# Fitting an antibody to the strands of small nuclear ribonucleoprotein F

A surface built from β-strands poses a mixed chemical problem. Greasy side chains lie beside charged ones, and exposed backbone groups need hydrogen-bond partners at the right distance and angle. An antibody has to accommodate all of these at once. Here the target is eukaryotic small nuclear ribonucleoprotein F. Every structure is computed rather than measured, as is every verdict on whether a swap strengthens, weakens or preserves binding.

Target sequence: MWLFPFLNGLTGKPVMVKLKWGMEYKGYLVSVDGYMNMQLANTEEYVDGALAGHLGEVLIRCNNVLYIRGVEEEEEDGEMRE

Starting antibody Fv: VH: QVQLKQSDAELVKPGASVKISCKASGYDFTDFFLHWVKQKPEQGLDWIGYIIPLNGVTKYNEKFKDKVTLTADKSSSTASMHLNSLTSEDSAVYFCKRTYAGEQYWGQGTTLTVSS VL: DILMTQSHKFMSTSVGDRVSITCKASQDVSLGLAWYQQKPGRSPKVLIYSASRRYTGVPDRFTGSGSGTDFTLTISNVQSEDLTDYFCQQSYGLTQTFGVGTKLELK

This is the structural model for those sequences.
Amino acid sequence: MWLFPFLNGLTGKPVMVKLKWGMEYKGYLVSVDGYMNMQLANTEEYVDGALAGHLGEVLIRCNNVLYIRGVEEEEEDGEMRE
Amino acid sequence: QVQLKQSDAELVKPGASVKISCKASGYDFTDFFLHWVKQKPEQGLDWIGYIIPLNGVTKYNEKFKDKVTLTADKSSSTASMHLNSLTSEDSAVYFCKRTYAGEQYWGQGTTLTVSS
Amino acid sequence: DILMTQSHKFMSTSVGDRVSITCKASQDVSLGLAWYQQKPGRSPKVLIYSASRRYTGVPDRFTGSGSGTDFTLTISNVQSEDLTDYFCQQSYGLTQTFGVGTKLELK
């Protein structure tokens, strides 16, 4: 579970999640469970880099994730985005 | 099949408090947000807020933050909404709903009547 | 708060017609818009989410369009069961706001 502290550090922050199938989700990471599954809020779906939909609240299963990263919105002082 | 079963209609006096419950079945209660919505007769809907049952985190519509407290009990798969200091303006039908990637399930509604 | 305005509280139509119900957001909500149908005494039922995606089981005659601030629900070939209330809801950000609704009535 060495990834668990990393994911908890992203809780409450905007993230980009890339799935193994190539889809990307951008949203706020609002919770992580004991299996490292993630609940996102205000989630946008991107296909080939283009906005494809607004899904709102989603659960992303850890086993479908290729990578996850924080999204910094050019806020030099680390301002949190909703 | 996903179901949200709400508690029965309430008739209460002004100044009292009430708790409206929403029992979930057919899914893992901690995997999804639960929202609460107010509807006065023949009027629009007001979003009250949500709770994340996994961790108890809540978000409230500012107009309800002093009226409403949301809780969730994982052991019984039940979310609850506590309304305090009731007035006639609180008379409405209250819904819980589960949202997931555009998918939505609504409770049947709980009618609250505040009357002297 | 993001205000959702439905300019017509009532709209008259006939079975078989095509009708369009509009919804305007007070600020950009991107694709974060849903349309609901509600019959008297019943819970709301989602028709459209993500502005234009039809929810499972919703008939093809219901179509959502728009993005940003201006959104439309179009009902082609109106059926008698469609003569009820419709409202929009924005879900952009962490909060939600509903339109006051449009009641579709028999002409």

HC and LC mark residues of the antibody's heavy and light chains, numbered sequentially along each, and residues without a prefix belong to the target. Each design is made from and compared with the baseline, the best design so far.

## LC Leu94 to Phe

What does a ring do at this position in CDR-L3? The swap is predicted to be neutral. Leucine only grazes Ala41, and phenylalanine only grazes Tyr28. Nearby hydrogen bonds rearrange, but neither side chain has much of a hold on the target, and the baseline keeps leucine.

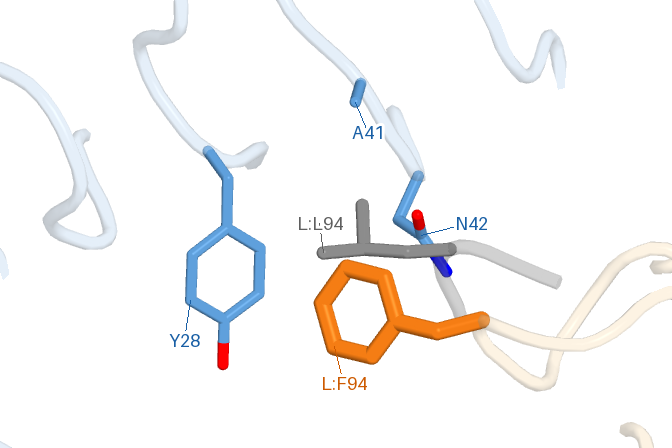
LC Leu94 to Phe near Tyr28, Ala41 and Asn42, with the old side chain gray, the new one orange and target residues blue. Here and below, any dashes link polar atoms that lie close in one sampled model; the description keeps to bonds found in a majority of the models.

## HC Phe33 to Lys

Can lysine take over from this CDR-H1 ring? Computed binding goes down sharply. Phenylalanine rests against Val30, Ala41 and Glu57, while the lysine design yields no reliable complex. A salt bridge to Glu57 might seem possible, but giving up a flat, nonpolar face probably costs too much.

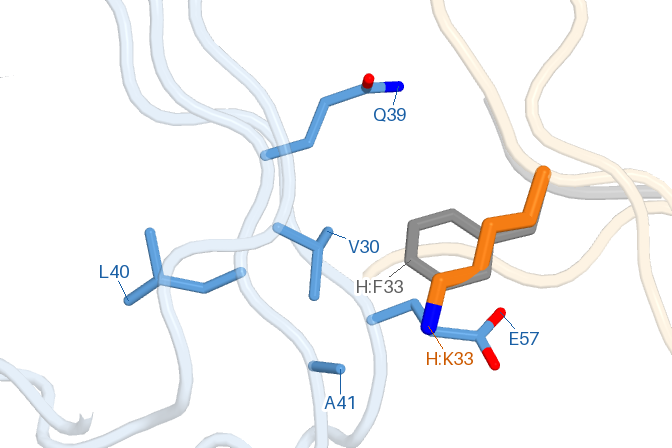
HC Phe33 to Lys, overlaid on the baseline pose beside Val30, Gln39, Ala41 and Glu57.

## HC Phe33 to Tyr

What if the ring stays and gains a hydroxyl? This design scores far below the baseline. Again the binding pose is uncertain, so there are no new contacts to inspect. One inference is that the spot between Val30, Ala41 and Glu57 has no suitable place for a polar tip.

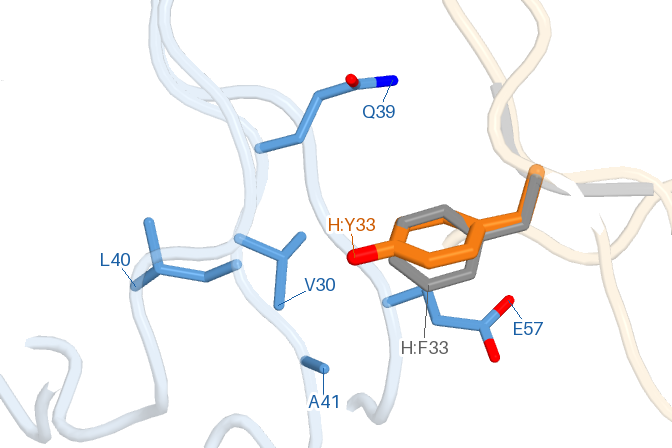
HC Phe33 to Tyr, overlaid on the baseline pose beside Val30, Gln39, Ala41 and Glu57.

## LC Leu31 to Phe

How does a larger hydrophobe fare in CDR-L1? The swap is predicted to be deleterious. Both side chains lie against Leu51 and Gly53, so the contacts do not explain the drop. Leucine stays.

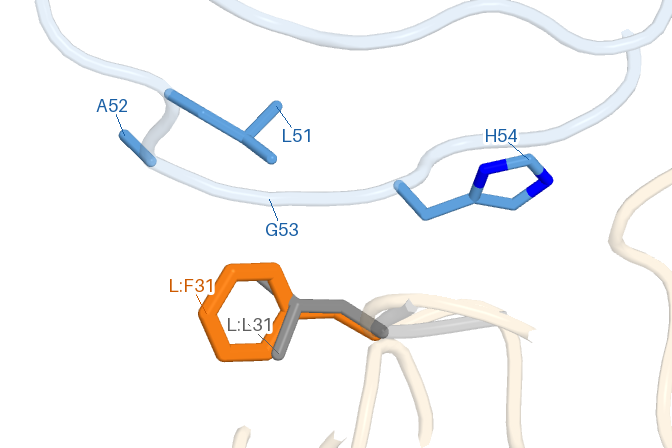
LC Leu31 to Phe next to Leu51, Ala52, Gly53 and His54.

## LC Ser30 to Gly

Does the neighboring serine matter? Computed binding is about unchanged without it. Serine brushes Glu44 and Leu51, and glycine makes no lasting contact. So light a touch seems to contribute little, and the swap is not kept.

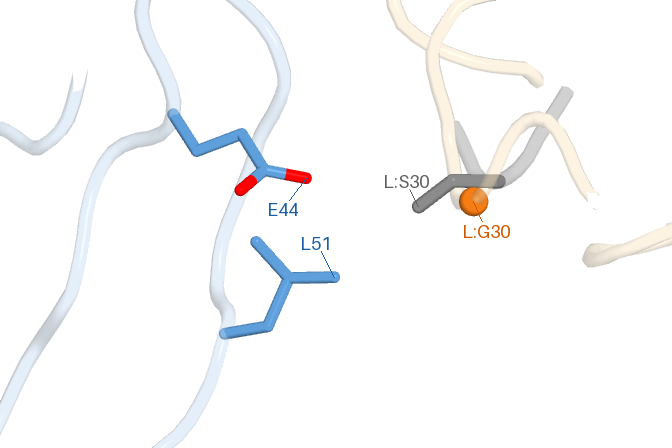
LC Ser30 to Gly near Glu44 and Leu51.

## HC Tyr100 to Asn

What happens when a CDR-H3 aromatic becomes a small amide? Computed binding goes up, and this design becomes the baseline. Tyrosine packs against Val58 and Leu59 and hydrogen-bonds to the Leu59 backbone. Asparagine gives up the packing but keeps a bond to that backbone, while HC Phe32 now meets Leu59. The hydrogen bond may be what this position needs, with a neighbor supplying the nonpolar cover.

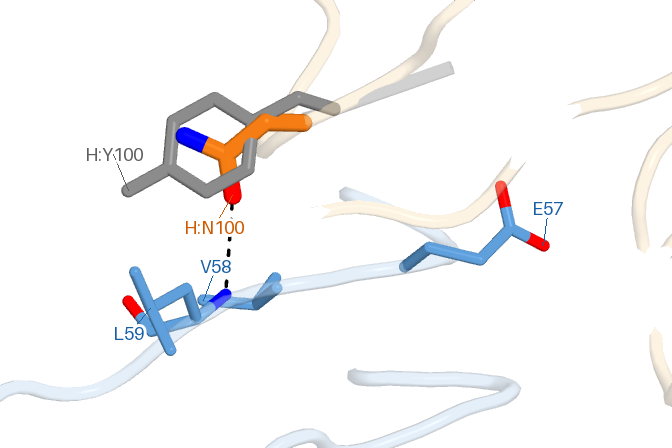
HC Tyr100 to Asn alongside Glu57, Val58 and Leu59.

## LC Leu31 to Ile and LC Arg53 to Gly

What comes of changing CDR-L1 and CDR-L2 together? The pair scores far below the baseline, with no dependable pose. In the baseline, LC Leu31 covers Leu51 and Gly53, while LC Arg53 forms a salt bridge with Glu45 and a hydrogen bond to the Ala52 backbone. Glycine can offer neither of arginine's links, and isoleucine branches differently from leucine, but their shares of the loss cannot be separated.

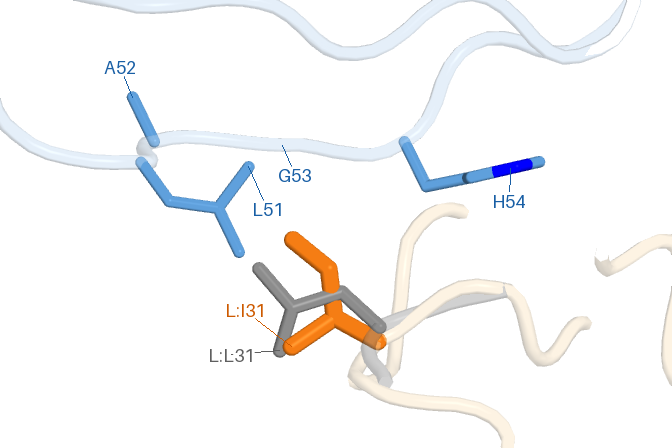
LC Leu31 to Ile, overlaid on the baseline pose near Leu51, Ala52, Gly53 and His54.

## HC Phe33 to Trp

How does an indole do in place of phenylalanine? It is predicted to be deleterious. Tryptophan keeps the contacts with Val30, Ala41 and Glu57 and adds a hydrogen bond to Gln39, and HC Ala101 now touches Leu55. However, HC Asn55 loses its bond to the Val30 backbone. Together with lysine and tyrosine, this suggests a site suited to a compact, wholly nonpolar ring.

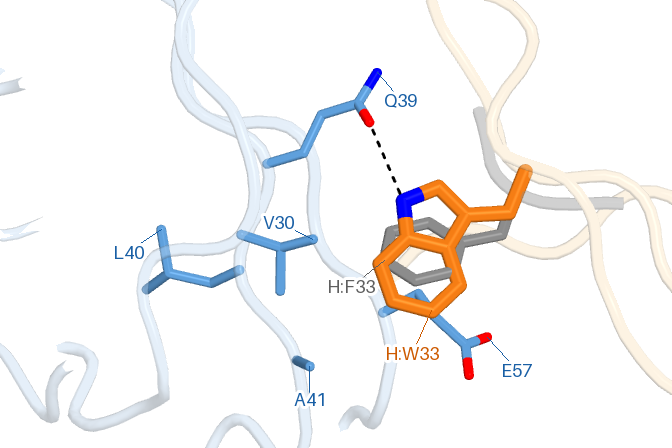
HC Phe33 to Trp among Val30, Gln39, Leu40, Ala41 and Glu57.

## HC Ala101 to Trp

And what does tryptophan do in CDR-H3? This design scores above the baseline and replaces it. Alanine offers only a backbone-to-backbone hydrogen bond with Glu57. Tryptophan preserves it, adds a bond to the Leu59 backbone, and spreads over Leu19, Tyr25, Leu55, Val58 and Ile60. Covering this hydrophobic patch probably outweighs the contacts lost by HC Asp31 and HC Phe32.

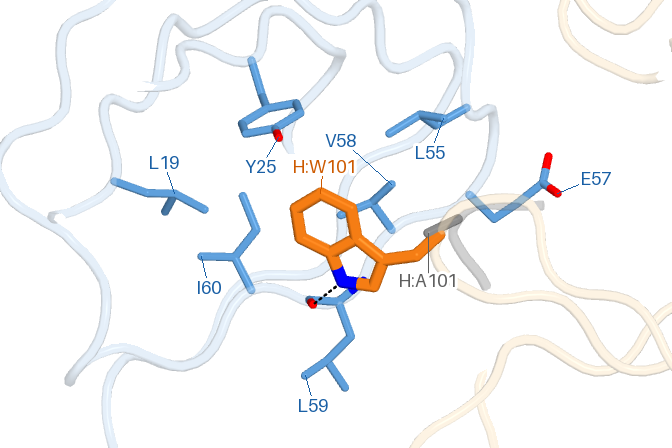
HC Ala101 to Trp with Leu19, Tyr25, Leu55, Glu57, Val58, Leu59 and Ile60.

## LC Leu94 to Phe on the current baseline

Does this swap behave differently now that CDR-H3 has changed? Computed binding holds level. Neither leucine nor phenylalanine keeps steady contact with the target, and one backbone hydrogen bond appears elsewhere as another disappears. Leucine remains.

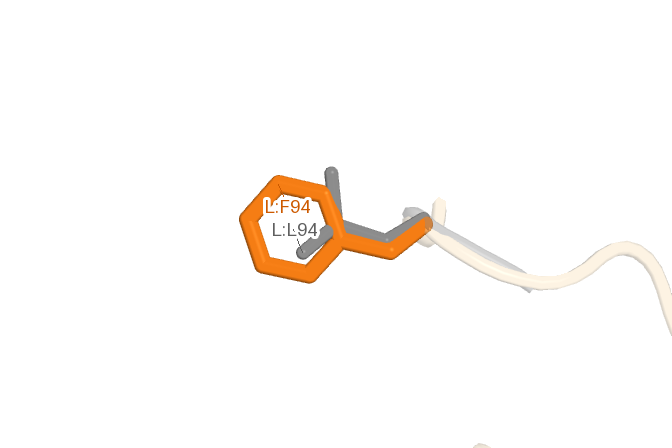
LC Leu94 to Phe, with no target residue close enough to draw.

## LC Ser91 to Thr

What does an extra methyl group do in CDR-L3? It is predicted to be neutral. Serine sits at the fringe of Asn42 and His54, whereas threonine hydrogen-bonds to His54 through both backbone and side chain. Such bonds may simply replace bonds to water, and the baseline keeps serine.

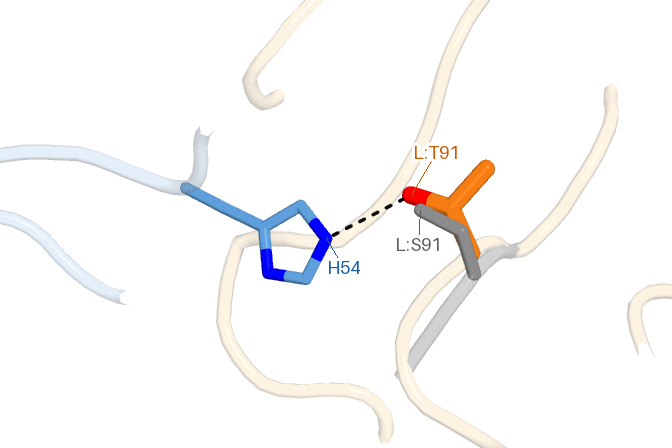
LC Ser91 to Thr beside His54.

## HC Val57 to His and LC Arg53 to Gln

How do these swaps in the second CDR of each chain combine? Computed binding goes down. HC Val57 only skims Val30 and Ser31, and histidine likewise skims Val30. Glutamine loses the links from LC Arg53 to Glu45 and Ala52. The missing salt bridge is a plausible cause, though neither swap is tested alone and heavy-chain contacts shift too.

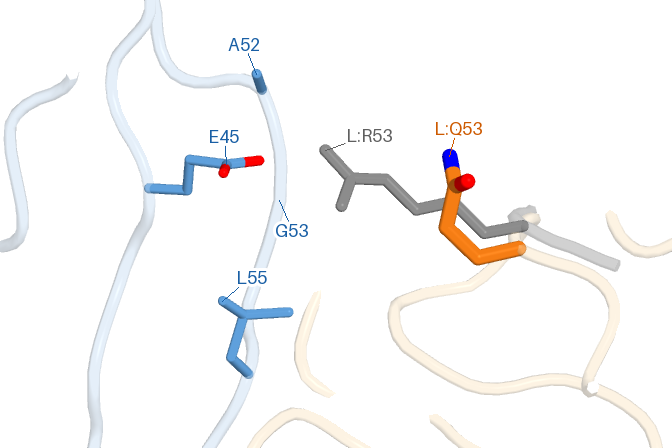
LC Arg53 to Gln near Glu45, Ala52, Gly53 and Leu55.

## HC Thr30 to Ser and HC Leu54 to Gly

What follows from trimming side chains in CDR-H1 and CDR-H2? The pair is predicted to be beneficial and joins the baseline. HC Thr30 has only a glancing contact with Leu59, and HC Leu54 presses against the charged Asp33. Neither replacement holds on to the target.

HC Asp31 regains its backbone hydrogen bond to Gln39 and its packing on Leu59, although it comes near the like charge of Asp33 and hydrogen bonds to Leu55 and Glu44 are lost elsewhere. Removing a greasy group from a carboxylate, or letting the loops settle, could explain the gain, but neither swap can claim it alone.

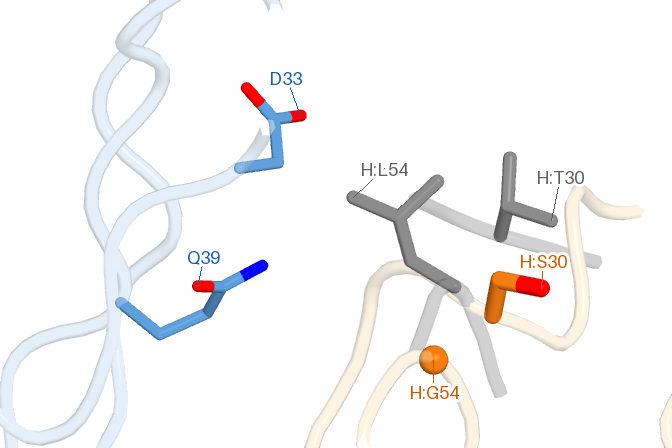
HC Thr30 to Ser and HC Leu54 to Gly near Asp33 and Gln39.

## LC Ser50 to Glu

How is a longer, acidic side chain received in CDR-L2? Computed binding goes down steeply. Serine nestles against His54 and hydrogen-bonds to its backbone. Glutamate touches Gly53, His54 and Leu55, but loses that bond and brings its charge close to Glu45. Repulsion is a likely contributor, and LC Leu31 and LC Ser91 lose contacts as well.

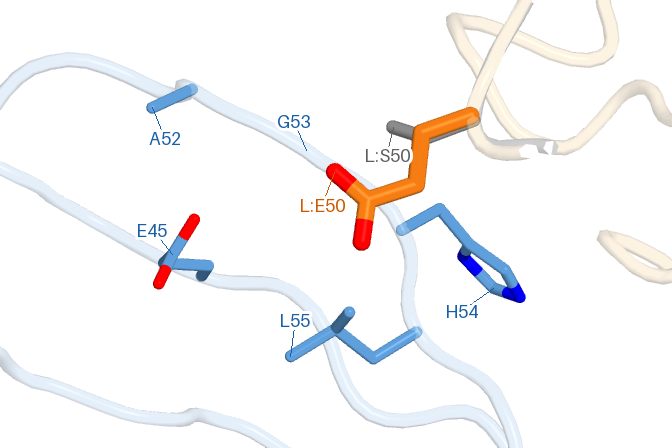
LC Ser50 to Glu among Glu45, Ala52, Gly53, His54 and Leu55.

## LC Leu31 to Arg and LC Gly32 to Leu

What do a positive charge and added bulk do in CDR-L1? The design scores far below the baseline and is set aside. LC Leu31 covers Leu51, Ala52 and Gly53, whereas arginine scarcely reaches Leu51. Where LC Gly32 just grazes His54, leucine pushes up against Glu44 and His54, and LC Ser50 loses its packing there. Lost hydrophobic cover, crowding or both may be responsible.

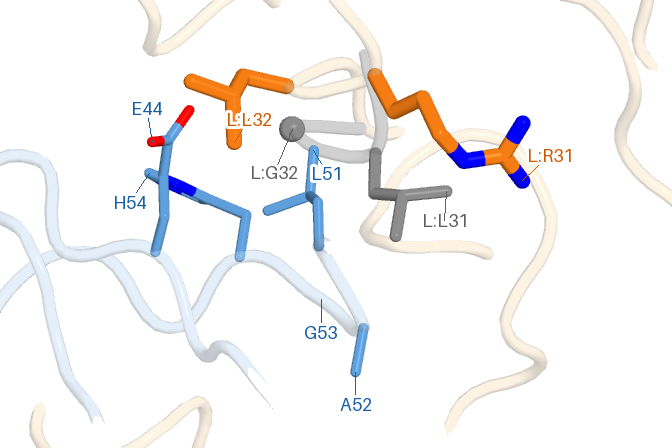
LC Leu31 to Arg and LC Gly32 to Leu near Glu44, Leu51, Ala52, Gly53 and His54.

## The resulting antibody

The best design carries HC Thr30 to Ser, HC Leu54 to Gly, HC Tyr100 to Asn and HC Ala101 to Trp, with the light chain unchanged. Its computed binding is far above that of the starting antibody, and its interface is predicted with confidence.

Final sequence: VH: QVQLKQSDAELVKPGASVKISCKASGYDFSDFFLHWVKQKPEQGLDWIGYIIPGNGVTKYNEKFKDKVTLTADKSSSTASMHLNSLTSEDSAVYFCKRTNWGEQYWGQGTTLTVSS VL: DILMTQSHKFMSTSVGDRVSITCKASQDVSLGLAWYQQKPGRSPKVLIYSASRRYTGVPDRFTGSGSGTDFTLTISNVQSEDLTDYFCQQSYGLTQTFGVGTKLELK

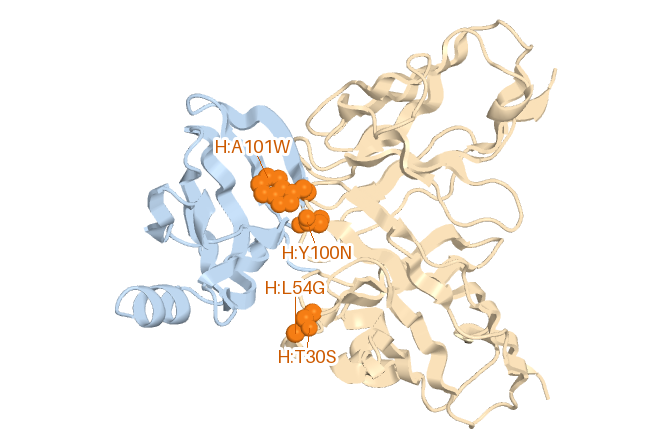
The whole final complex, with the target pale blue, the antibody pale orange and the changed side chains as orange spheres.

## What this target wants from a binder

The predictions favor distinct aromatics at two heavy-chain positions: phenylalanine at HC 33 against Val30 and Ala41, and tryptophan at HC 101 over Tyr25, Leu55 and Val58. At HC 100 they prefer a small polar residue that bonds to the Leu59 backbone. In the final model, HC His35, HC Thr99 and LC Gln96 supply hydrogen bonds to Glu57. Smaller residues at HC 30 and HC 54 are favored as a pair.

On the light chain, the predictions support leucine at LC 31 against Leu51 and a small, uncharged residue at LC 50 beside His54. They also point to keeping LC Arg53 opposite Glu45 and LC Gly32, though these were changed only alongside other swaps. The swaps tried at LC 30, LC 91 and LC 94 make little computed difference.

The predictions argue against polar or larger replacements for HC Phe33, a ring at LC 31 and negative charge near Glu45. Extra contacts alone do not ensure better predicted binding here, so each side chain should match the shape and chemistry of the patch it meets.